Shaping a minibinder for the bacterial protein COA36_00610

The target was COA36_00610, a bacterial protein of the UPF0251 family. Its binding site combined an exposed strand edge with a hydrophobic patch between that strand and the neighboring helices, bordered by charged and polar side chains.

Target sequence, possibly one domain of the full protein: MSPRPKKIRNCQGNFCGKAFKPTGIPLTELRKVELHRDELEALRLCDAEGMTQEEAGTSMGVSRGTIQRIITVARKKTSTALTQGYALVFVNDEDV

Starting binder, 63 residues long: MTIEDAKNLMESFGKELGIEAKIVVKLKEEDGVKYATFYLFDVNKENKDEAVPSWEIELPEEQ

Structure prediction before any mutation:
Amino acid sequence: MSPRPKKIRNCQGNFCGKAFKPTGIPLTELRKVELHRDELEALRLCDAEGMTQEEAGTSMGVSRGTIQRIITVARKKTSTALTQGYALVFVNDEDV
Amino acid sequence: MTIEDAKNLMESFGKELGIEAKIVVKLKEEDGVKYATFYLFDVNKENKDEAVPSWEIELPEEQ
């Protein structure tokens, strides 16, 4: 019996499979930055809800050090998209 | 993630980019599909007649 509760399908929230993008430009014309579910969840817990990385790690079932790596990448991706006008594509990466 | 969470994320990233931003969120619904449009106002910009950068996301309500 595999452990595995569905982990990636439940990325918490309404934006799975959607793109957050500049208005007025079709997605096909935008450069895209893929934001994985764990990256988005870490941003939500740490930056939107104000959890410590230790608390976020408990919520996500990973170590604090893992959260630090995830949030560092996530912040860079979102900052890049906002400053450069790229689309943030929320991807489901459960097969990798 | 809720619309409020997305708004707070956008405000947070504006600060990270050195912008004092105010985020205004407008909800749209067209033909049963809901969208959230996020307008990023730079609070230090006095000319509000110019187009402001805005971002959108389709809300998952077709389920």

All structures and binding effects described here were predicted by computation, and experiments might show something different.

The starting binder used its first helix and third strand to cover the site. Its Met10, Phe38, Trp55 and Ile57 gathered around the target's Phe20, while its Ser54 and Glu56 paired backbone to backbone with the target's Thr23 and Lys21. Each variant was made from the best design up to that point, the working design, and compared with it.

N8V/E16Q gave a much higher predicted affinity and became the working design. Both mutations lay in the binder's first helix, where Asn8 had only grazed the target's Ala48 and Glu16 had hardly reached its Ser79. The new Val8 settled against the target's Leu40, Leu43 and Arg44, and the new Gln16 hydrogen bonded to the target's Thr78 and Ser79, including the latter's backbone. Valine plausibly suited the greasy surface, and glutamine can donate hydrogen bonds that a charged glutamate cannot. The binder also shifted, bringing its Ala6 and Leu9 onto the target's Phe20. Neither mutation could be credited alone.

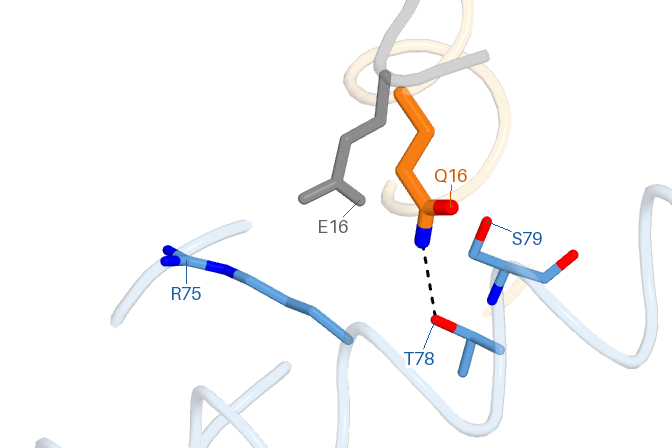
E16Q beside the target's Arg75, Thr78 and Ser79, with the old side chain in gray, the new one in orange and target residues in blue. In every panel, a dashed line is a polar contact in that particular model; the discussion ignores those that don't recur across predictions.

I57W, in the binder's third strand, was expected to hurt and was dropped. Tryptophan touched the target's Phe20 as isoleucine had, but the binder moved. Its Phe13 slid from the target's Phe20 and Thr78 toward Ser79 and Thr83, and its Gln16 lost the hydrogen bond to the target's Thr78. The larger ring may have been accommodated at the expense of the helix's fit.

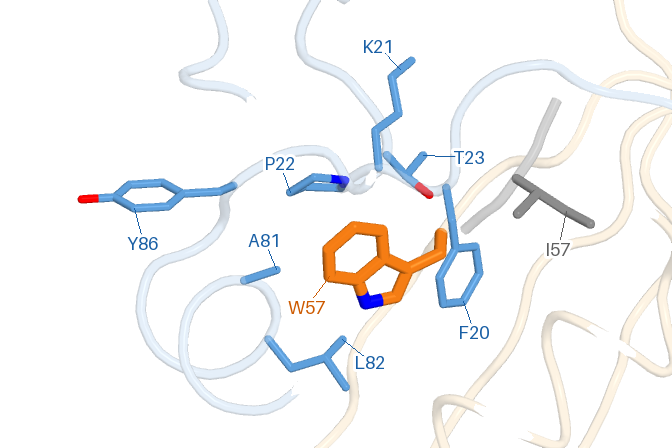
I57W near the target's Phe20, Lys21, Pro22 and Leu82, with the old binder overlaid on the new pose.

With V8L, predicted affinity was about the same, so valine stayed. Leucine at this helix position still met the target's Leu40 and Arg44, though no longer Leu43, and the binder's Glu58 gained a backbone hydrogen bond to the target's Gly17. The patch appeared to accept either branched hydrophobic side chain.

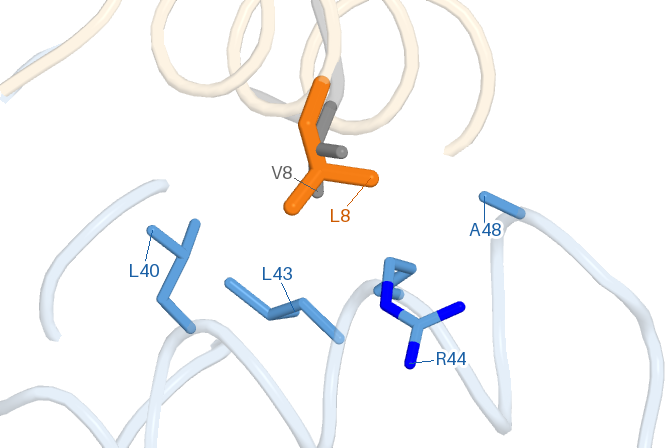
V8L with the target's Leu40, Leu43, Arg44 and Ala48.

S54P, in the loop before the binder's third strand, made little difference to predicted affinity and was not kept. Proline gave up serine's side-chain hydrogen bond to the target's Thr23 but preserved the backbone bonds to it. Elsewhere, the binder's Gln16 lost a hydrogen bond to the target's Ser79. The serine hydroxyl seemed dispensable while the main chain stayed in place.

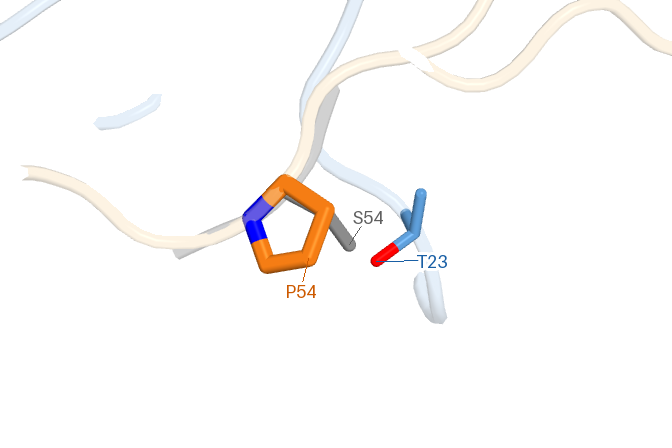
S54P next to the target's Thr23.

E4R/K15R left predicted affinity essentially unchanged, and the working design stood. Position 4 of the binder's helix made no lasting contact with either side chain. The binder's Lys15 had rested against the target's Asp47 and hydrogen bonded to its backbone, whereas arginine formed a salt bridge with that aspartate. It also sat near the target's Arg75, so repulsion may have offset the attraction.

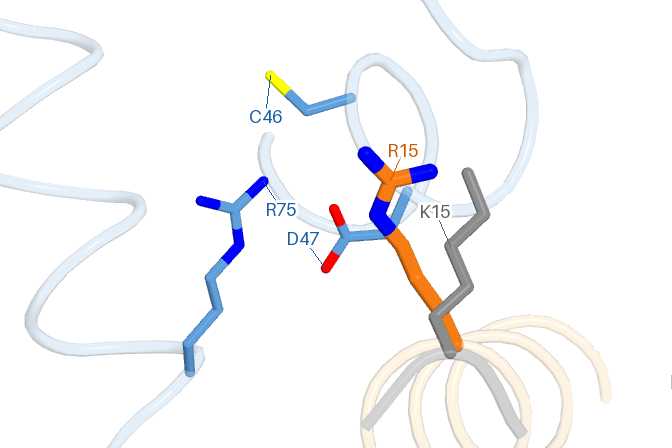
K15R with the target's Cys46, Asp47 and Arg75.

Predicted affinity was lower for F13L/Q16L, which was set aside. The binder's Phe13 had spanned the target's Phe20, Thr78 and Leu82, and the smaller leucine reached only Leu82. Leucine at binder position 16 could not replace glutamine's hydrogen bonds and merely brushed the target's Ser79. The binder's Leu17 and Val52 also came away from the target's Leu82. Thinner packing and lost polar contacts could each have contributed.

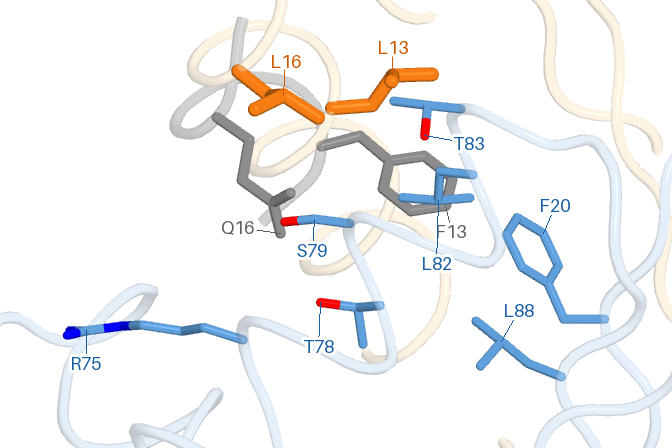
F13L/Q16L among the target's Phe20, Thr78, Ser79 and Leu82.

V33M was expected neither to help nor to hurt, and was not carried forward. Neither valine nor methionine at this spot in the binder's second strand held a contact with the target, which probably explained the indifference.

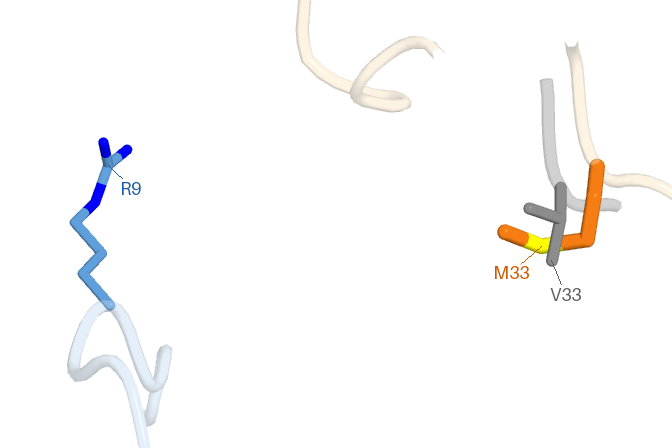
V33M shown with the target's Arg9.

V8A/E11K/S54V/I57F had a much lower predicted affinity and was discarded. No reliable bound arrangement emerged, so there were no new contacts to read. In the working design, the binder's Val8 had covered the target's Leu40, Leu43 and Arg44, while binder residues Glu11, Ser54 and Ile57 had met the target's Ala48, Thr23 and Phe20, respectively. Shrinking one hydrophobic anchor while enlarging another may have unsettled helix and strand together, but no single mutation could be blamed.

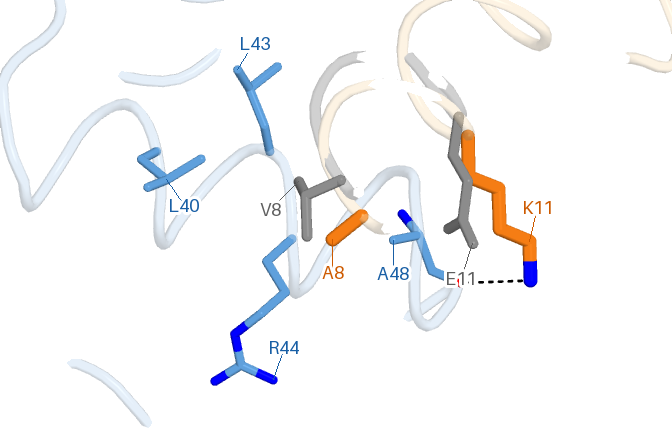
V8A/E11K with the target's Leu40, Leu43, Arg44 and Ala48.

M1N, at the binder's amino terminus, was expected to help, and this variant became the working design. Methionine had lain against the target's Phe20 and Phe90 and made a backbone hydrogen bond to its Gly17. Asparagine made no persistent contact, while the binder's Ile57 gained one with the target's Ala19. The contacts did not readily explain the improvement, although releasing the terminus may have let the strand sit more comfortably.

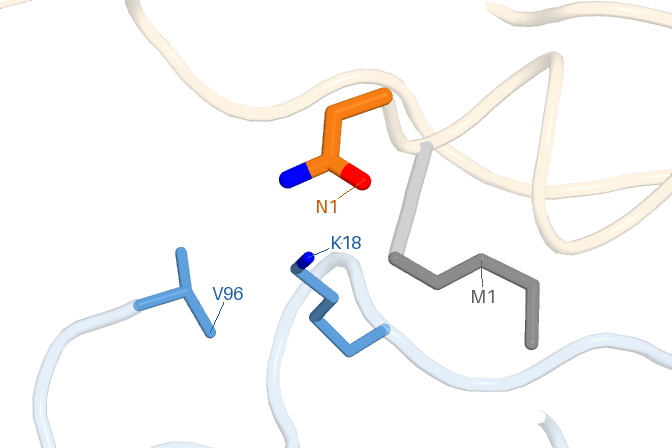
M1N with the target's Lys18 and Val96, the old binder overlaid on the new pose.

S12T/S54A produced no clear change in predicted affinity and was passed over. In the binder's helix, Ser12 had hydrogen bonded to the target's Asp47, whereas threonine leaned on the target's Thr78. Alanine at binder position 54, like proline before it, kept the backbone bonds to the target's Thr23 without a hydroxyl. The binder's Lys15 and Gln16 gained hydrogen bonds to the target backbone while its Asp5 and Trp55 lost some packing, perhaps an even trade.

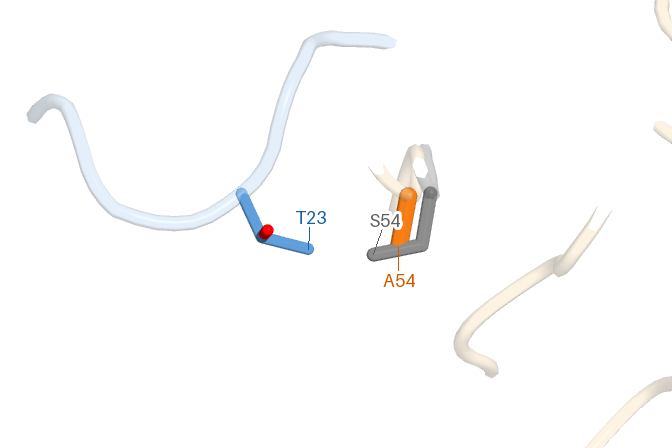
S54A beside the target's Thr23.

F38E/W55M/E56Y/P60H was expected to hurt greatly and was rejected. The complex could not be modelled with confidence, leaving only the old contacts as clues. The binder's Phe38 had touched the target's Phe20, and its Trp55 had stretched across the target's Phe20, Lys21, Pro22, Ala81 and Leu82. The binder's Glu56 had formed a salt bridge with the target's Lys21, while its Pro60 had no stable partner. A charge beside the hydrophobic center, the loss of a broad ring and the loss of an ion pair were all plausible causes.

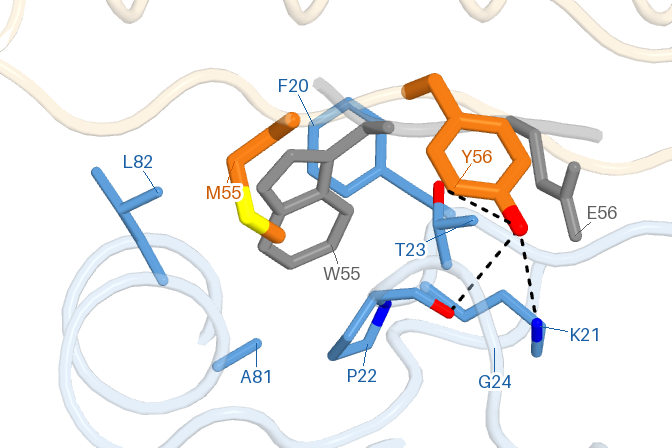
W55M/E56Y with the target's Phe20, Lys21, Pro22, Thr23 and Leu82.

For D5E/E11K/K15R/S54A, predicted affinity was higher, and all four mutations entered the working design. The binder's Asp5 had formed a salt bridge with the target's Arg44. Glutamate, one carbon longer, paired with the target's Lys18 instead and still touched its Leu40 and Phe90. The binder's Lys11 kept the contact with the target's Ala48, its Arg15 added a salt bridge to the target's Asp47, and its Ala54 retained the backbone pairing. K15R and S54A had each appeared in neutral variants, which made the new bridge to Lys18 an appealing explanation, but D5E was never tested alone.

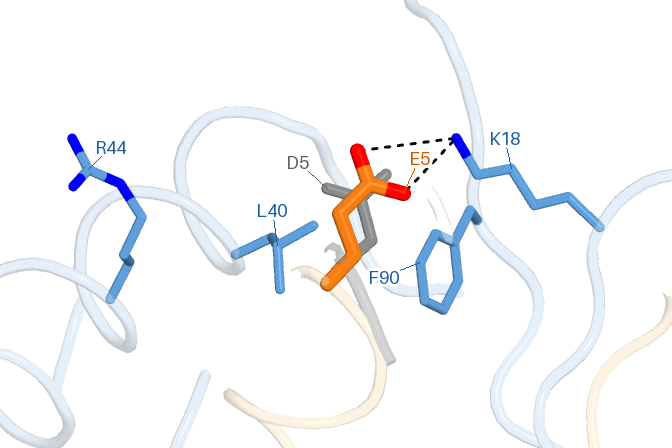
D5E among the target's Lys18, Leu40, Arg44 and Phe90.

V8A/R15K/N47D/I57M lowered predicted affinity and was not adopted. Alanine at binder position 8 touched the target's Arg44 but fell short of Leu40 and Leu43, and methionine at position 57 kept the target's Phe20 but lost Ala19. The binder's Glu5 also parted from the target's Lys18 and Phe90. These losses looked more relevant than the other two mutations, since the binder's Lys15 preserved the bridge to the target's Asp47 and the binder's own loop residue 47 stayed out of the interface.

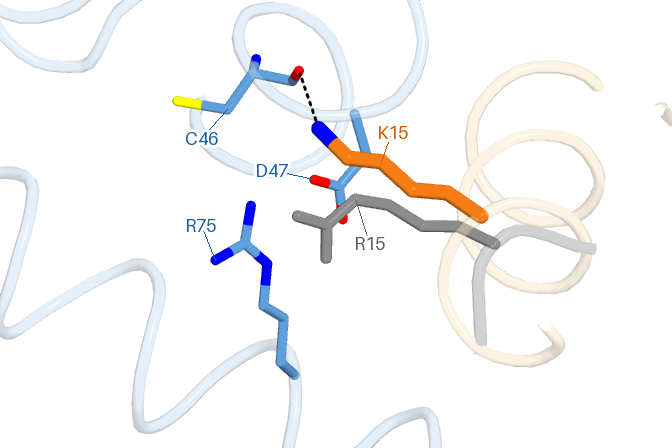
R15K near the target's Cys46, Asp47 and Arg75.

N1M/I57M was expected to hurt, so the working design stayed as it was. The binder's restored Met1 returned to the target's Gly17, Phe20 and Phe90, while its Met57 lacked isoleucine's contact with the target's Ala19. Once more the binder's Glu5 lost hold of the target's Lys18 and Phe90. The extra contacts at the terminus apparently did not make up for what was lost.

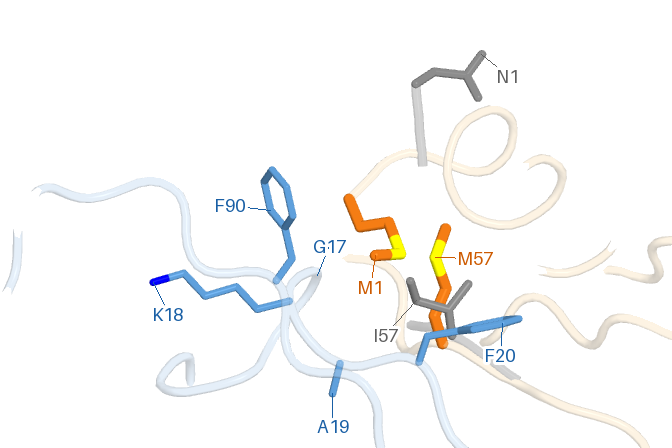
N1M/I57M with the target's Gly17, Lys18, Ala19, Phe20 and Phe90.

I57M on its own gave a lower predicted affinity and was also dropped. Methionine stayed on the target's Phe20 and exchanged Ala19 for Phe90, and the salt bridge from the binder's Glu5 to the target's Lys18 disappeared. That bridge was missing in every variant carrying I57M, so this mutation could account for part of the previous two declines. Isoleucine branches close to the backbone and favors strands, and it may have held this region steadier than flexible methionine did.

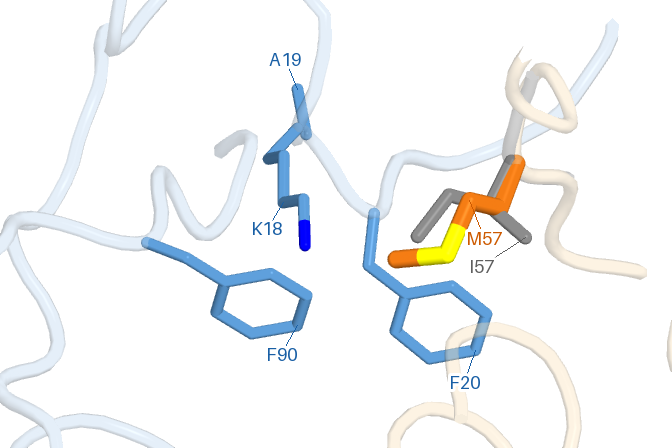
I57M beside the target's Lys18, Ala19, Phe20 and Phe90.

With K11Y/F13P/Q16T/I57V, predicted affinity was far lower, and none of the mutations was kept. The binder could not be placed dependably on the target. Its Phe13 had nestled among the target's Phe20, Thr78, Leu82 and Leu88, and its Gln16 had hydrogen bonded to the target's Arg75 backbone, Thr78 and Ser79. Proline removed the aromatic ring and probably disrupted the helix, while threonine may have been too short to reach glutamine's partners. The changes at binder positions 11 and 57, formerly against the target's Ala48 and its Ala19 and Phe20, could have added to the damage.

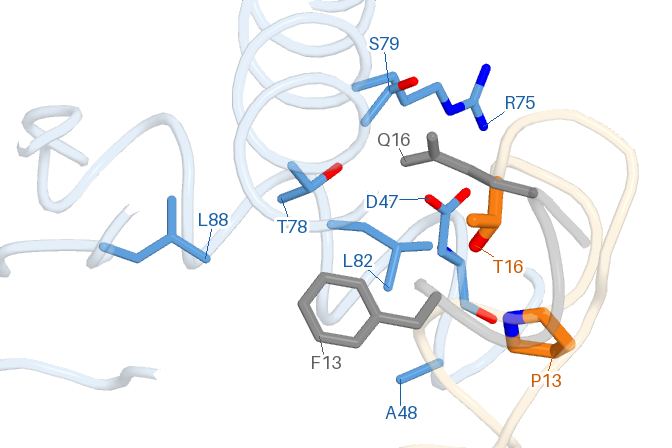
F13P/Q16T with the target's Arg75, Thr78, Ser79, Leu82 and Leu88, the variant overlaid on the earlier design's pose.

A6Q/R15F/A54M/E56F was expected to hurt severely and was discarded. It yielded no trustworthy complex either. The binder's small Ala6 had sat against the target's Phe20, where glutamine may not have fitted. Phenylalanines at binder positions 15 and 56 could not maintain the salt bridges to the target's Asp47 and Lys21, and methionine at position 54 added bulk beside the target's Thr23. These effects could not be separated.

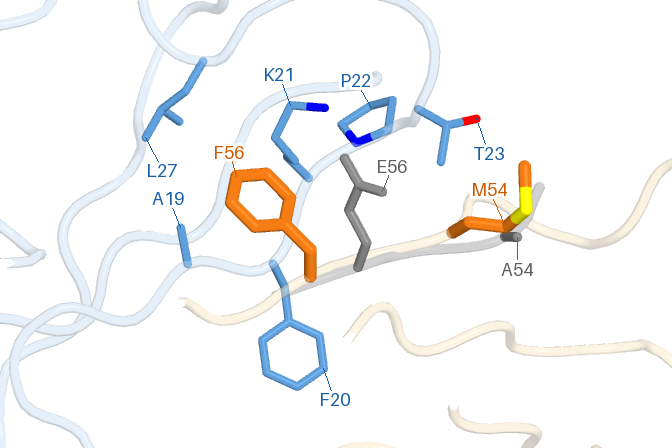
A54M/E56F with the target's Phe20, Lys21, Pro22 and Thr23.

The best design overall carried M1N/D5E/N8V/E11K/K15R/E16Q/S54A. Its predicted affinity was much higher than that of the starting binder, and its interface was modelled with confidence.

Its sequence: NTIEEAKVLMKSFGRQLGIEAKIVVKLKEEDGVKYATFYLFDVNKENKDEAVPAWEIELPEEQ

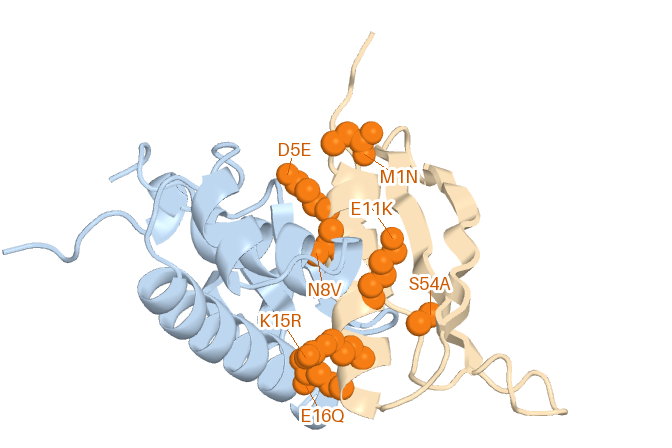
The whole final complex, with the target in pale blue, the binder in pale orange and side chains that differ from the start as orange spheres.

Taken together, the predictions favored a binder that enclosed the target's Phe20 and nearby leucines in hydrophobic side chains. The binder's Ala6, Leu9, Met10 and Phe13 did this from the helix, joined by Phe38, Trp55 and Ile57 from the strands. Binder position 8 did best with valine or leucine against the target's Leu40, and position 57 with isoleucine.

Around that center, the favored binder had glutamine at position 16 to hydrogen bond with the target's Thr78 and Ser79, glutamates at 5 and 56 facing the target's Lys18 and Lys21, and arginine or lysine at 15 facing the target's Asp47. Its backbone paired with the target's Lys21 and Thr23, with serine, alanine or proline all tolerated at binder position 54. The predictions argued against methionine at binder position 1 and against tryptophan or methionine at 57. With less certainty, since those mutations came in groups, they also argued against shrinking Val8, replacing the central aromatic rings or Gln16, putting proline in the helix, and trading the binder's salt-bridging residues for aromatic ones.